Target, a DUF317 domain-containing protein: MERHPAVQHASGEPPGQFLRVVALLDPAILGSEADEGTLTIRWYAGETVDADPEFAFHYSESSGFDCGWHHEPNPHVDAWAHYQERPAANDEYVYEAISFSSLQPVPLLWEILDRLEIRLSDH

Starting minibinder: RRARVPETLELPPVDLPPPRTREERRRYRARALRNFVRLEYVDPDEEEEGFSPALRRGARLMRQILEAIREEYEALVARL

In silico complex, binder last:
């Protein structure tokens, strides 16, 4: 079994109550020249069925490029839904408020993979 | 004693040429998730009966992601 780095973005979430999915990606399929890429997904469904979910889809590649699509409180933009990226390992993150078409996990997965492909093909 | 959430989804390697169009990239995206996908618990030694309702809902949703990845990958392989 191949081990992957777990990337936590759990600012403000309840302690001890989230799960991760970690996946190895082939960046060439997504338009990147990097050798290796990792997608980490964390999800907190909330205390009730009506609560807004808190989640992050975080991508990191061997080049040092790092980005993520988040839905959670944050100090950098006035919105739960945001995108962030760090172009190189020593850079600071930049943040942008966004919107998602759905807050359901499977439609989100495919929407975010589409956004990732666009982002990776542009650099 | 308890039902365990699957820890790893392994996808067989598929040797396909790099995609050339956005539509080809979209059709291939499940293959980019090759090798290993796993579901991690914050406390891996915790019994399933001890999961909070929020954790159980989250685990079910993450399992849906793993199943969607597998289904897309299997559909792609079936066309080869």
């Amino acid at each position: 079994m191949e081990r992957h780095p777990a990337v936590q973005h759990a600012s403000g979430e309840p302690p001890g109550q989230f799960l991760r999915v970690v996946a190895l990606l082939d960046p060439a399929i997504l338009g990147s020249e990097a050798d290796e890429g990792t997608l980490t997904i964390r999800w907190y469904a909330g205390e009730t069925v009506d609560a807004d979910p808190e989640f992050a889809f975080h991508y990191s590649e061997s080049s040092g490029f790092d980005c993520g699509w988040h839905h959670e409180p944050n100090p950098h933009v006035d919105a739960w839904a945001h995108y962030q990226e760090r172009p190189a390992a020593n850079d600071e993150y930049v943040y942008e408020a966004i919107s998602f078409s759905s807050l359901q996990p499977v439609p989100l997965l495919w929407e975010i993979l589409d956004r990732l492909e666009i982002r990776l093909s542009d650099h | 004693r308890r039902a365990r959430v699957p820890e790893t989804l392994e996808l067989p390697p598929v040797d396909l040429p790099p995609p050339r169009t956005r539509e080809e990239r979209r059709r291939y995206r499940a293959r980019a998730l090759r090798n290993f996908v796993r579901l991690e618990y914050v406390d891996p030694d915790e019994e399933e009966e001890g999961f909070s309702p929020a954790l159980r809902r989250g685990a079910r949703l993450m399992r849906q992601i793993l199943e969607a990845i597998r289904e897309e990958y299997e559909a792609l392989v079936a066309r080869l």

All structures and binding outcomes here are computed by a model, and none is measured.

## Candidate 1: P19V

Variant P19V shows essentially no change in predicted affinity. The binder's loop residue Pro19 rests against target Ile29, while valine finds no stable partner, so this contact seems dispensable. The starting design remains the current lead.

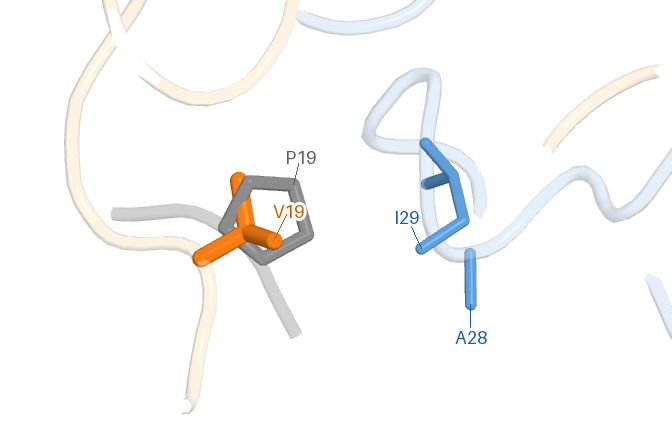
P19V beside target Ala28 and Ile29, with the old side chain gray, the new one orange and target residues blue. These views use one predicted model apiece and draw its polar contacts as dashes; some don't hold up in repeat predictions, and the text doesn't count them.

## Candidate 2: S52A, R57A, L66A

With S52A, R57A and L66A applied, predicted binding is greatly reduced. Arg57, in the binder's second helix, normally hydrogen-bonds to the target backbone at Gly46 and Glu47 and lies against Thr48 and Val49. Binder Ser52 and Leu66 only graze the target. Losing arginine is the likeliest cause, but no mutation is isolated, and the model cannot place this variant reliably.

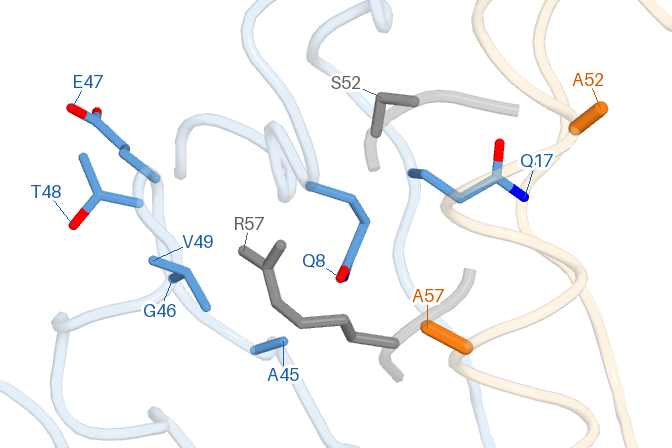
R57A and S52A with target Gln17 and Ala45 through Val49.

## Candidate 3: L61E

The model suggests that L61E raises affinity. In the binder's second helix, glutamate keeps leucine's contacts with target Trp43 and Pro105 and adds a hydrogen bond to Trp43. Elsewhere, binder Arg22 gains a salt bridge to target Asp114, while binder Met62 leaves target Ile41. A carboxylate suits tryptophan's ring NH, though that bond need not be the cause. This becomes the current lead.

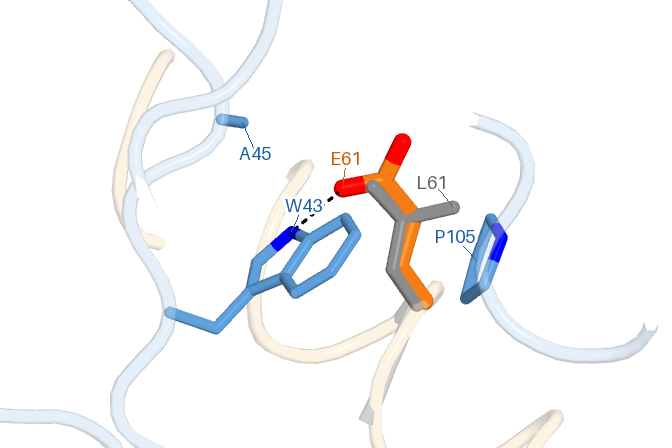
L61E with target Trp43, Ala45 and Pro105.

## Candidate 4: L33F

The L33F mutation helps predicted binding. In the loop after the binder's first helix, leucine contacts only target Leu25, whereas phenylalanine also reaches Ala23, Trp110 and Leu113. The larger ring probably fills a hydrophobic space between the target's strand and helix, outweighing a lost backbone hydrogen bond from binder Phe36 to target Leu24. L33F joins L61E in the current lead.

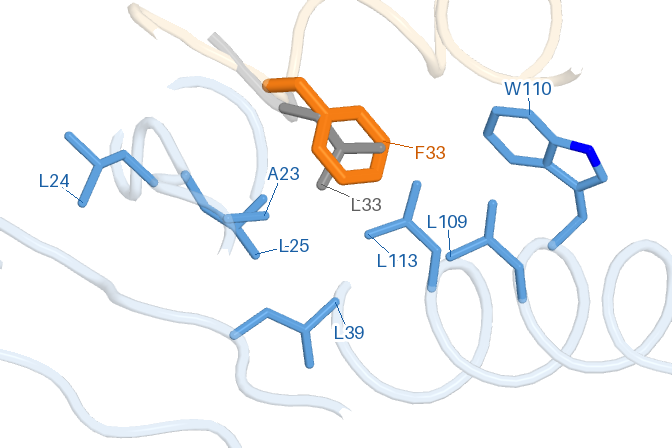
L33F among target Ala23, Leu25, Trp110 and Leu113.

## Candidate 5: R38K

Variant R38K, modelled against the target, has about the same affinity. Both residues pair the binder's second strand with target Val22 through a backbone hydrogen bond, which plausibly makes the side chain secondary. The current lead keeps Arg38.

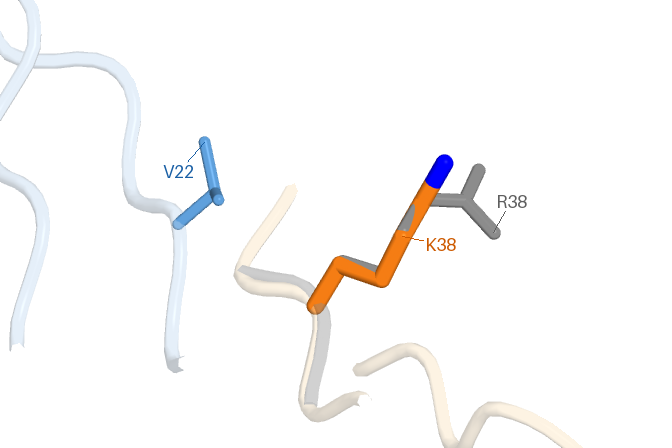
R38K beside target Val22.

## Candidate 6: E61Y

With E61Y applied, binding is expected to be maintained. Tyrosine gives up the hydrogen bond to target Trp43 but still sits against Trp43 and Pro105, and adds Ala45. Either extra packing compensates or the bond matters little. Glu61 stays in the current lead.

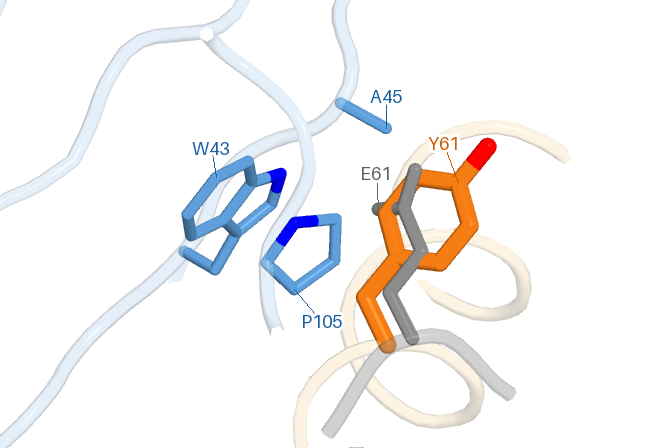
E61Y with target Trp43, Ala45 and Pro105.

## Candidate 7: R29I, L39V, M62K

The model suggests that R29I, L39V and M62K leave affinity far lower. The binder shifts, and its first-helix position 29 trades target Trp110 for Leu30 and Leu113. On the binder's strand, the shorter Val39 loses target Leu19 and only brushes Val21. In the second helix, Lys62 hydrogen-bonds to the target's Leu19 backbone but brings charge into methionine's nonpolar site among Leu19, Val21 and Trp43. That may be costly, though any of the three could contribute. None is kept.

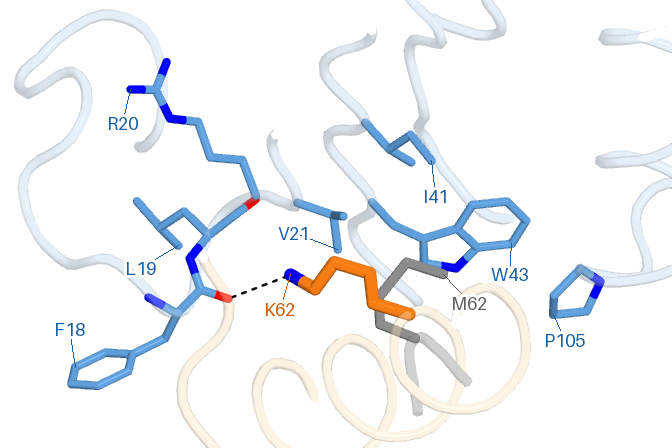
M62K among target Leu19, Arg20, Val21 and Trp43.

## Candidate 8: E72W

The E72W mutation badly hurts predicted binding. Glu72, in the binder's second helix, leans on target Trp110. Tryptophan also reaches Leu25, Leu30 and Leu113 and hydrogen-bonds to Glu117, but the binder moves: its Arg25 loses a salt bridge to target Glu117, and its Arg29 leaves Trp110. The bulky ring appears to gain contacts by disturbing the existing fit, and is dropped.

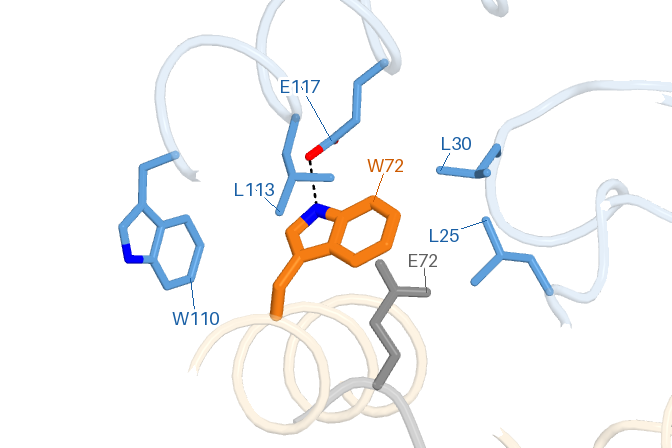
E72W, with the old binder laid onto the new pose, near target Leu25, Leu30, Trp110, Leu113 and Glu117.

## Candidate 9: E61M

Variant E61M gives no clear change in computed affinity. Methionine touches target Trp43 and Pro105 without a hydrogen bond. Since tyrosine also matches glutamate, that bond looks optional, and these contacts do not explain why leucine fares worse. The current lead is unchanged.

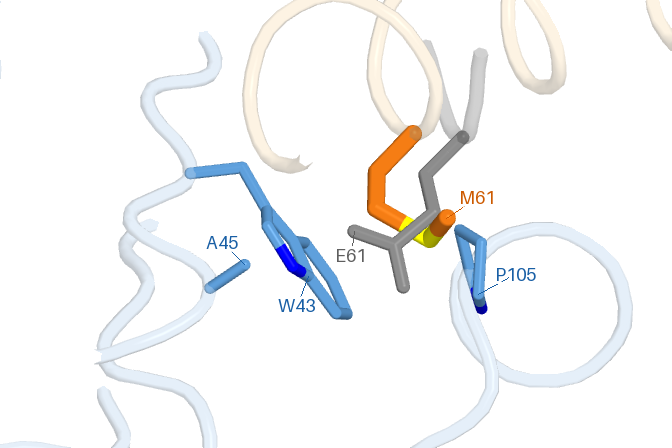
E61M with target Trp43, Ala45 and Pro105.

## Candidate 10: E72M

With E72M applied, modelled binding is reduced. Methionine keeps glutamate's contact with target Trp110, but binder Phe33 loses its own. Both hydrophobic replacements at position 72 may therefore unsettle neighbouring packing, methionine less severely. The current lead retains Glu72.

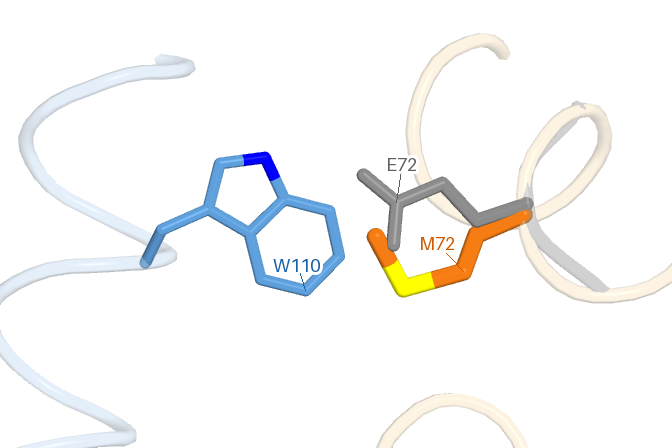
E72M beside target Trp110.

## Candidate 11: A54L

The model suggests that A54L leaves affinity about where it was. Early in the binder's second helix, alanine meets target Tyr44, and leucine extends to Ala45 and Glu47. These extra loop contacts bring no evident benefit, so Ala54 stays.

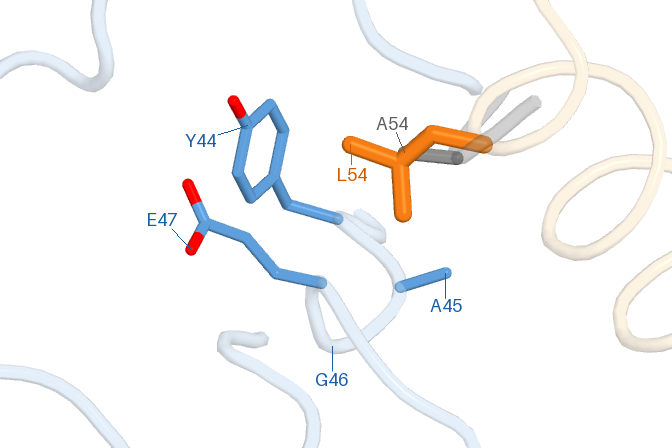
A54L with target Tyr44 through Glu47.

## Candidate 12: R29G, F33L, V42I

Together, R29G, F33L and V42I severely hurt predicted binding. The binder shifts, its Gly29 loses target Trp110, and its Leu33 no longer reaches target Ala23. Ile42 forfeits valine's backbone hydrogen bond to target Phe18 and its packing against Phe18 and Arg20. Both strand pairing and helix contacts seem weakened, but the effects cannot be separated. The current lead stands.

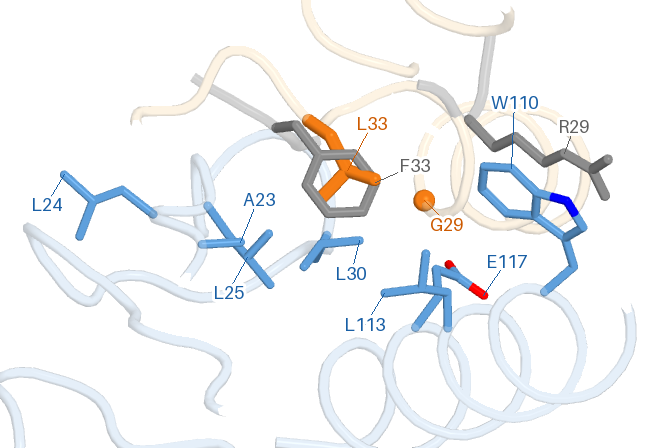
F33L and R29G with target Ala23, Leu25, Leu30, Trp110 and Leu113.

## Candidate 13: F33L, F36Y, E61Y

The variant with F33L, F36Y and E61Y shows a large loss in predicted affinity. Binder Leu33 retains only target Leu25, losing Ala23, Trp110 and Leu113. On the binder's strand, Tyr36 still touches target Leu24 and adds a backbone hydrogen bond to it. E61Y is neutral alone, so removing Phe33 is the main suspect, although F36Y is untested separately. All three are set aside.

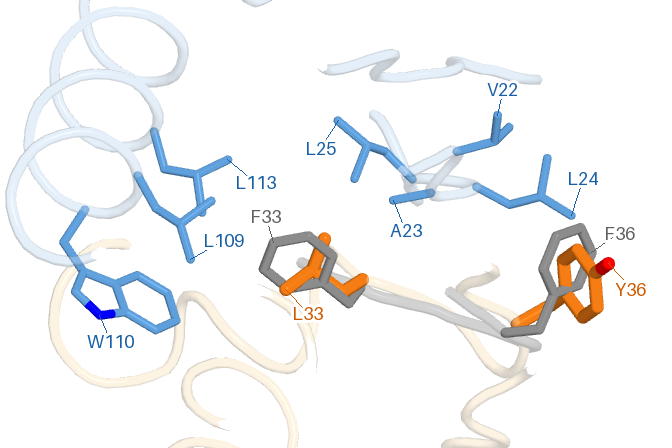
F33L and F36Y with target Ala23, Leu24, Leu25, Trp110 and Leu113.

## Candidate 14: I69Y

With I69Y applied, binding is expected to fall sharply. Ile69, in the binder's second helix, fits against target Leu109. Tyrosine loses that contact and merely skims Trp110, from which binder Phe33 also separates. The site probably cannot accommodate a large ring with a polar tip. Ile69 stays.

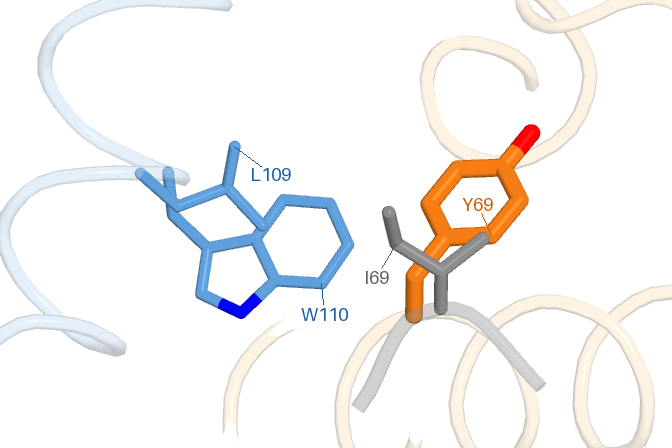
I69Y beside target Leu109 and Trp110.

## Candidate 15: A32V, F33L, R57A

The model suggests that A32V, F33L and R57A leave affinity much lower. In the current lead, Ala32 ends the first helix, touching target Leu30 and sharing a backbone hydrogen bond with Asp26. Valine might crowd that spot, while the other mutations remove the binder's Phe33 ring and Arg57 loop contacts. No reliable complex emerges to check this reading, and nothing is carried forward.

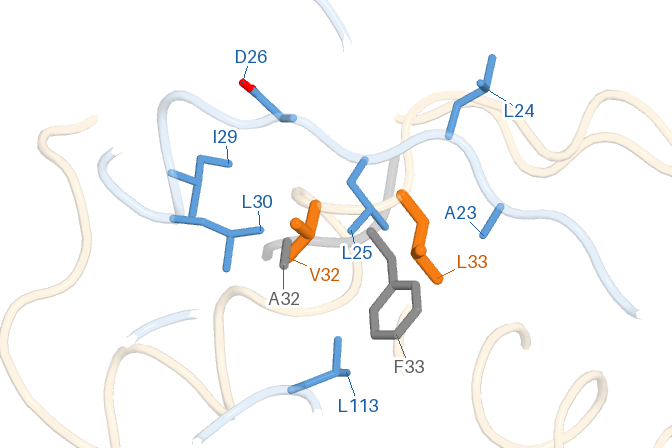
A32V and F33L with target Leu25, Asp26, Ile29 and Leu30.

## Candidate 16: P6L, D43G, A59L

Combining P6L, D43G and A59L helps predicted binding. In the binder's second helix, Leu59 packs against target Leu19, which alanine hardly reaches. Leu6, in the first strand, lightly touches the same residue, where proline has no stable contact. The binder's loop residue Gly43 gives up aspartate's hydrogen bond to target Gln17. Better burial of Leu19 is a plausible explanation, but no single mutation can be credited. All three enter the current lead.

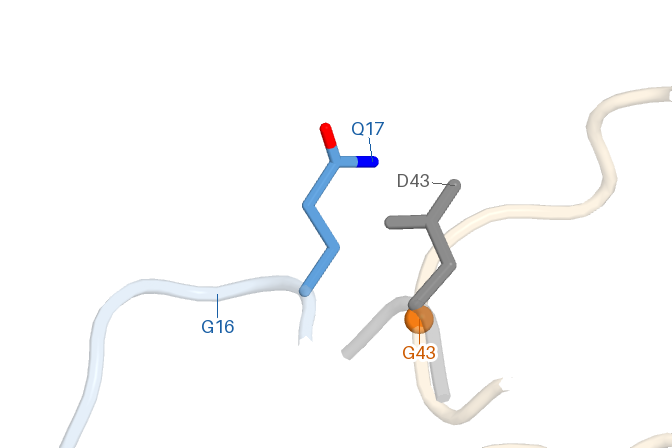
D43G beside target Gly16 and Gln17.

## Candidate 17: E61Y

Variant E61Y, made on this new lead, shows little change in predicted affinity. Tyrosine again exchanges the hydrogen bond to target Trp43 for contact with Ala45, while staying against Trp43 and Pro105. The position appears tolerant in both backgrounds, and Glu61 is retained.

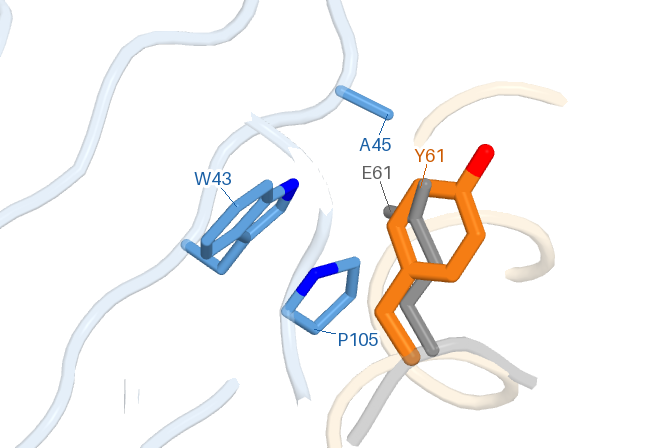
E61Y near target Trp43, Ala45 and Pro105.

## Final design

The best design overall is candidate 16, carrying P6L, L33F, D43G, A59L and L61E. It is predicted to bind far better than the start, with a confidently modelled interface.

Final sequence: RRARVLETLELPPVDLPPPRTREERRRYRARAFRNFVRLEYVGPDEEEEGFSPALRRGLREMRQILEAIREEYEALVARL

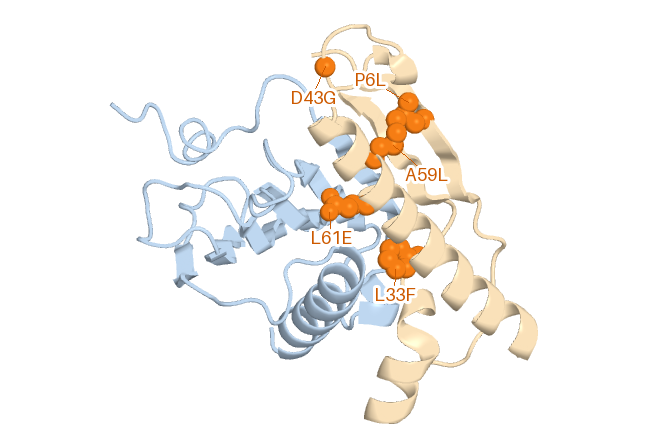
The final complex, with the target pale blue, the binder pale orange and side chains that differ from the start as orange spheres.

## What this target wants

The predictions favor a binder strand whose positions 38, 40 and 42 pair through the backbone with target Val22, Arg20 and Phe18, flanked by hydrophobic packing. The clearest side-chain preferences in the binder are aromatic Phe33 between target Leu25 and Trp110, aliphatic Ile69 against target Leu109, and polar Glu72 beside target Trp110. Binder position 61, facing target Trp43 and Pro105, accepts glutamate, methionine or tyrosine, with leucine less favored.

Combined mutations suggest, less firmly, keeping the binder's Arg57 for the target's Gly46 to Val49 loop, its Arg29 against target Trp110, and its nonpolar Leu59 and Met62 over target Leu19.

The predictions disfavor bulky rings at binder positions 69 and 72, methionine at 72, a smaller residue at 33 and, tentatively, a charge at 62. Extra contacts alone do not ensure better predicted binding, particularly when they displace existing ones.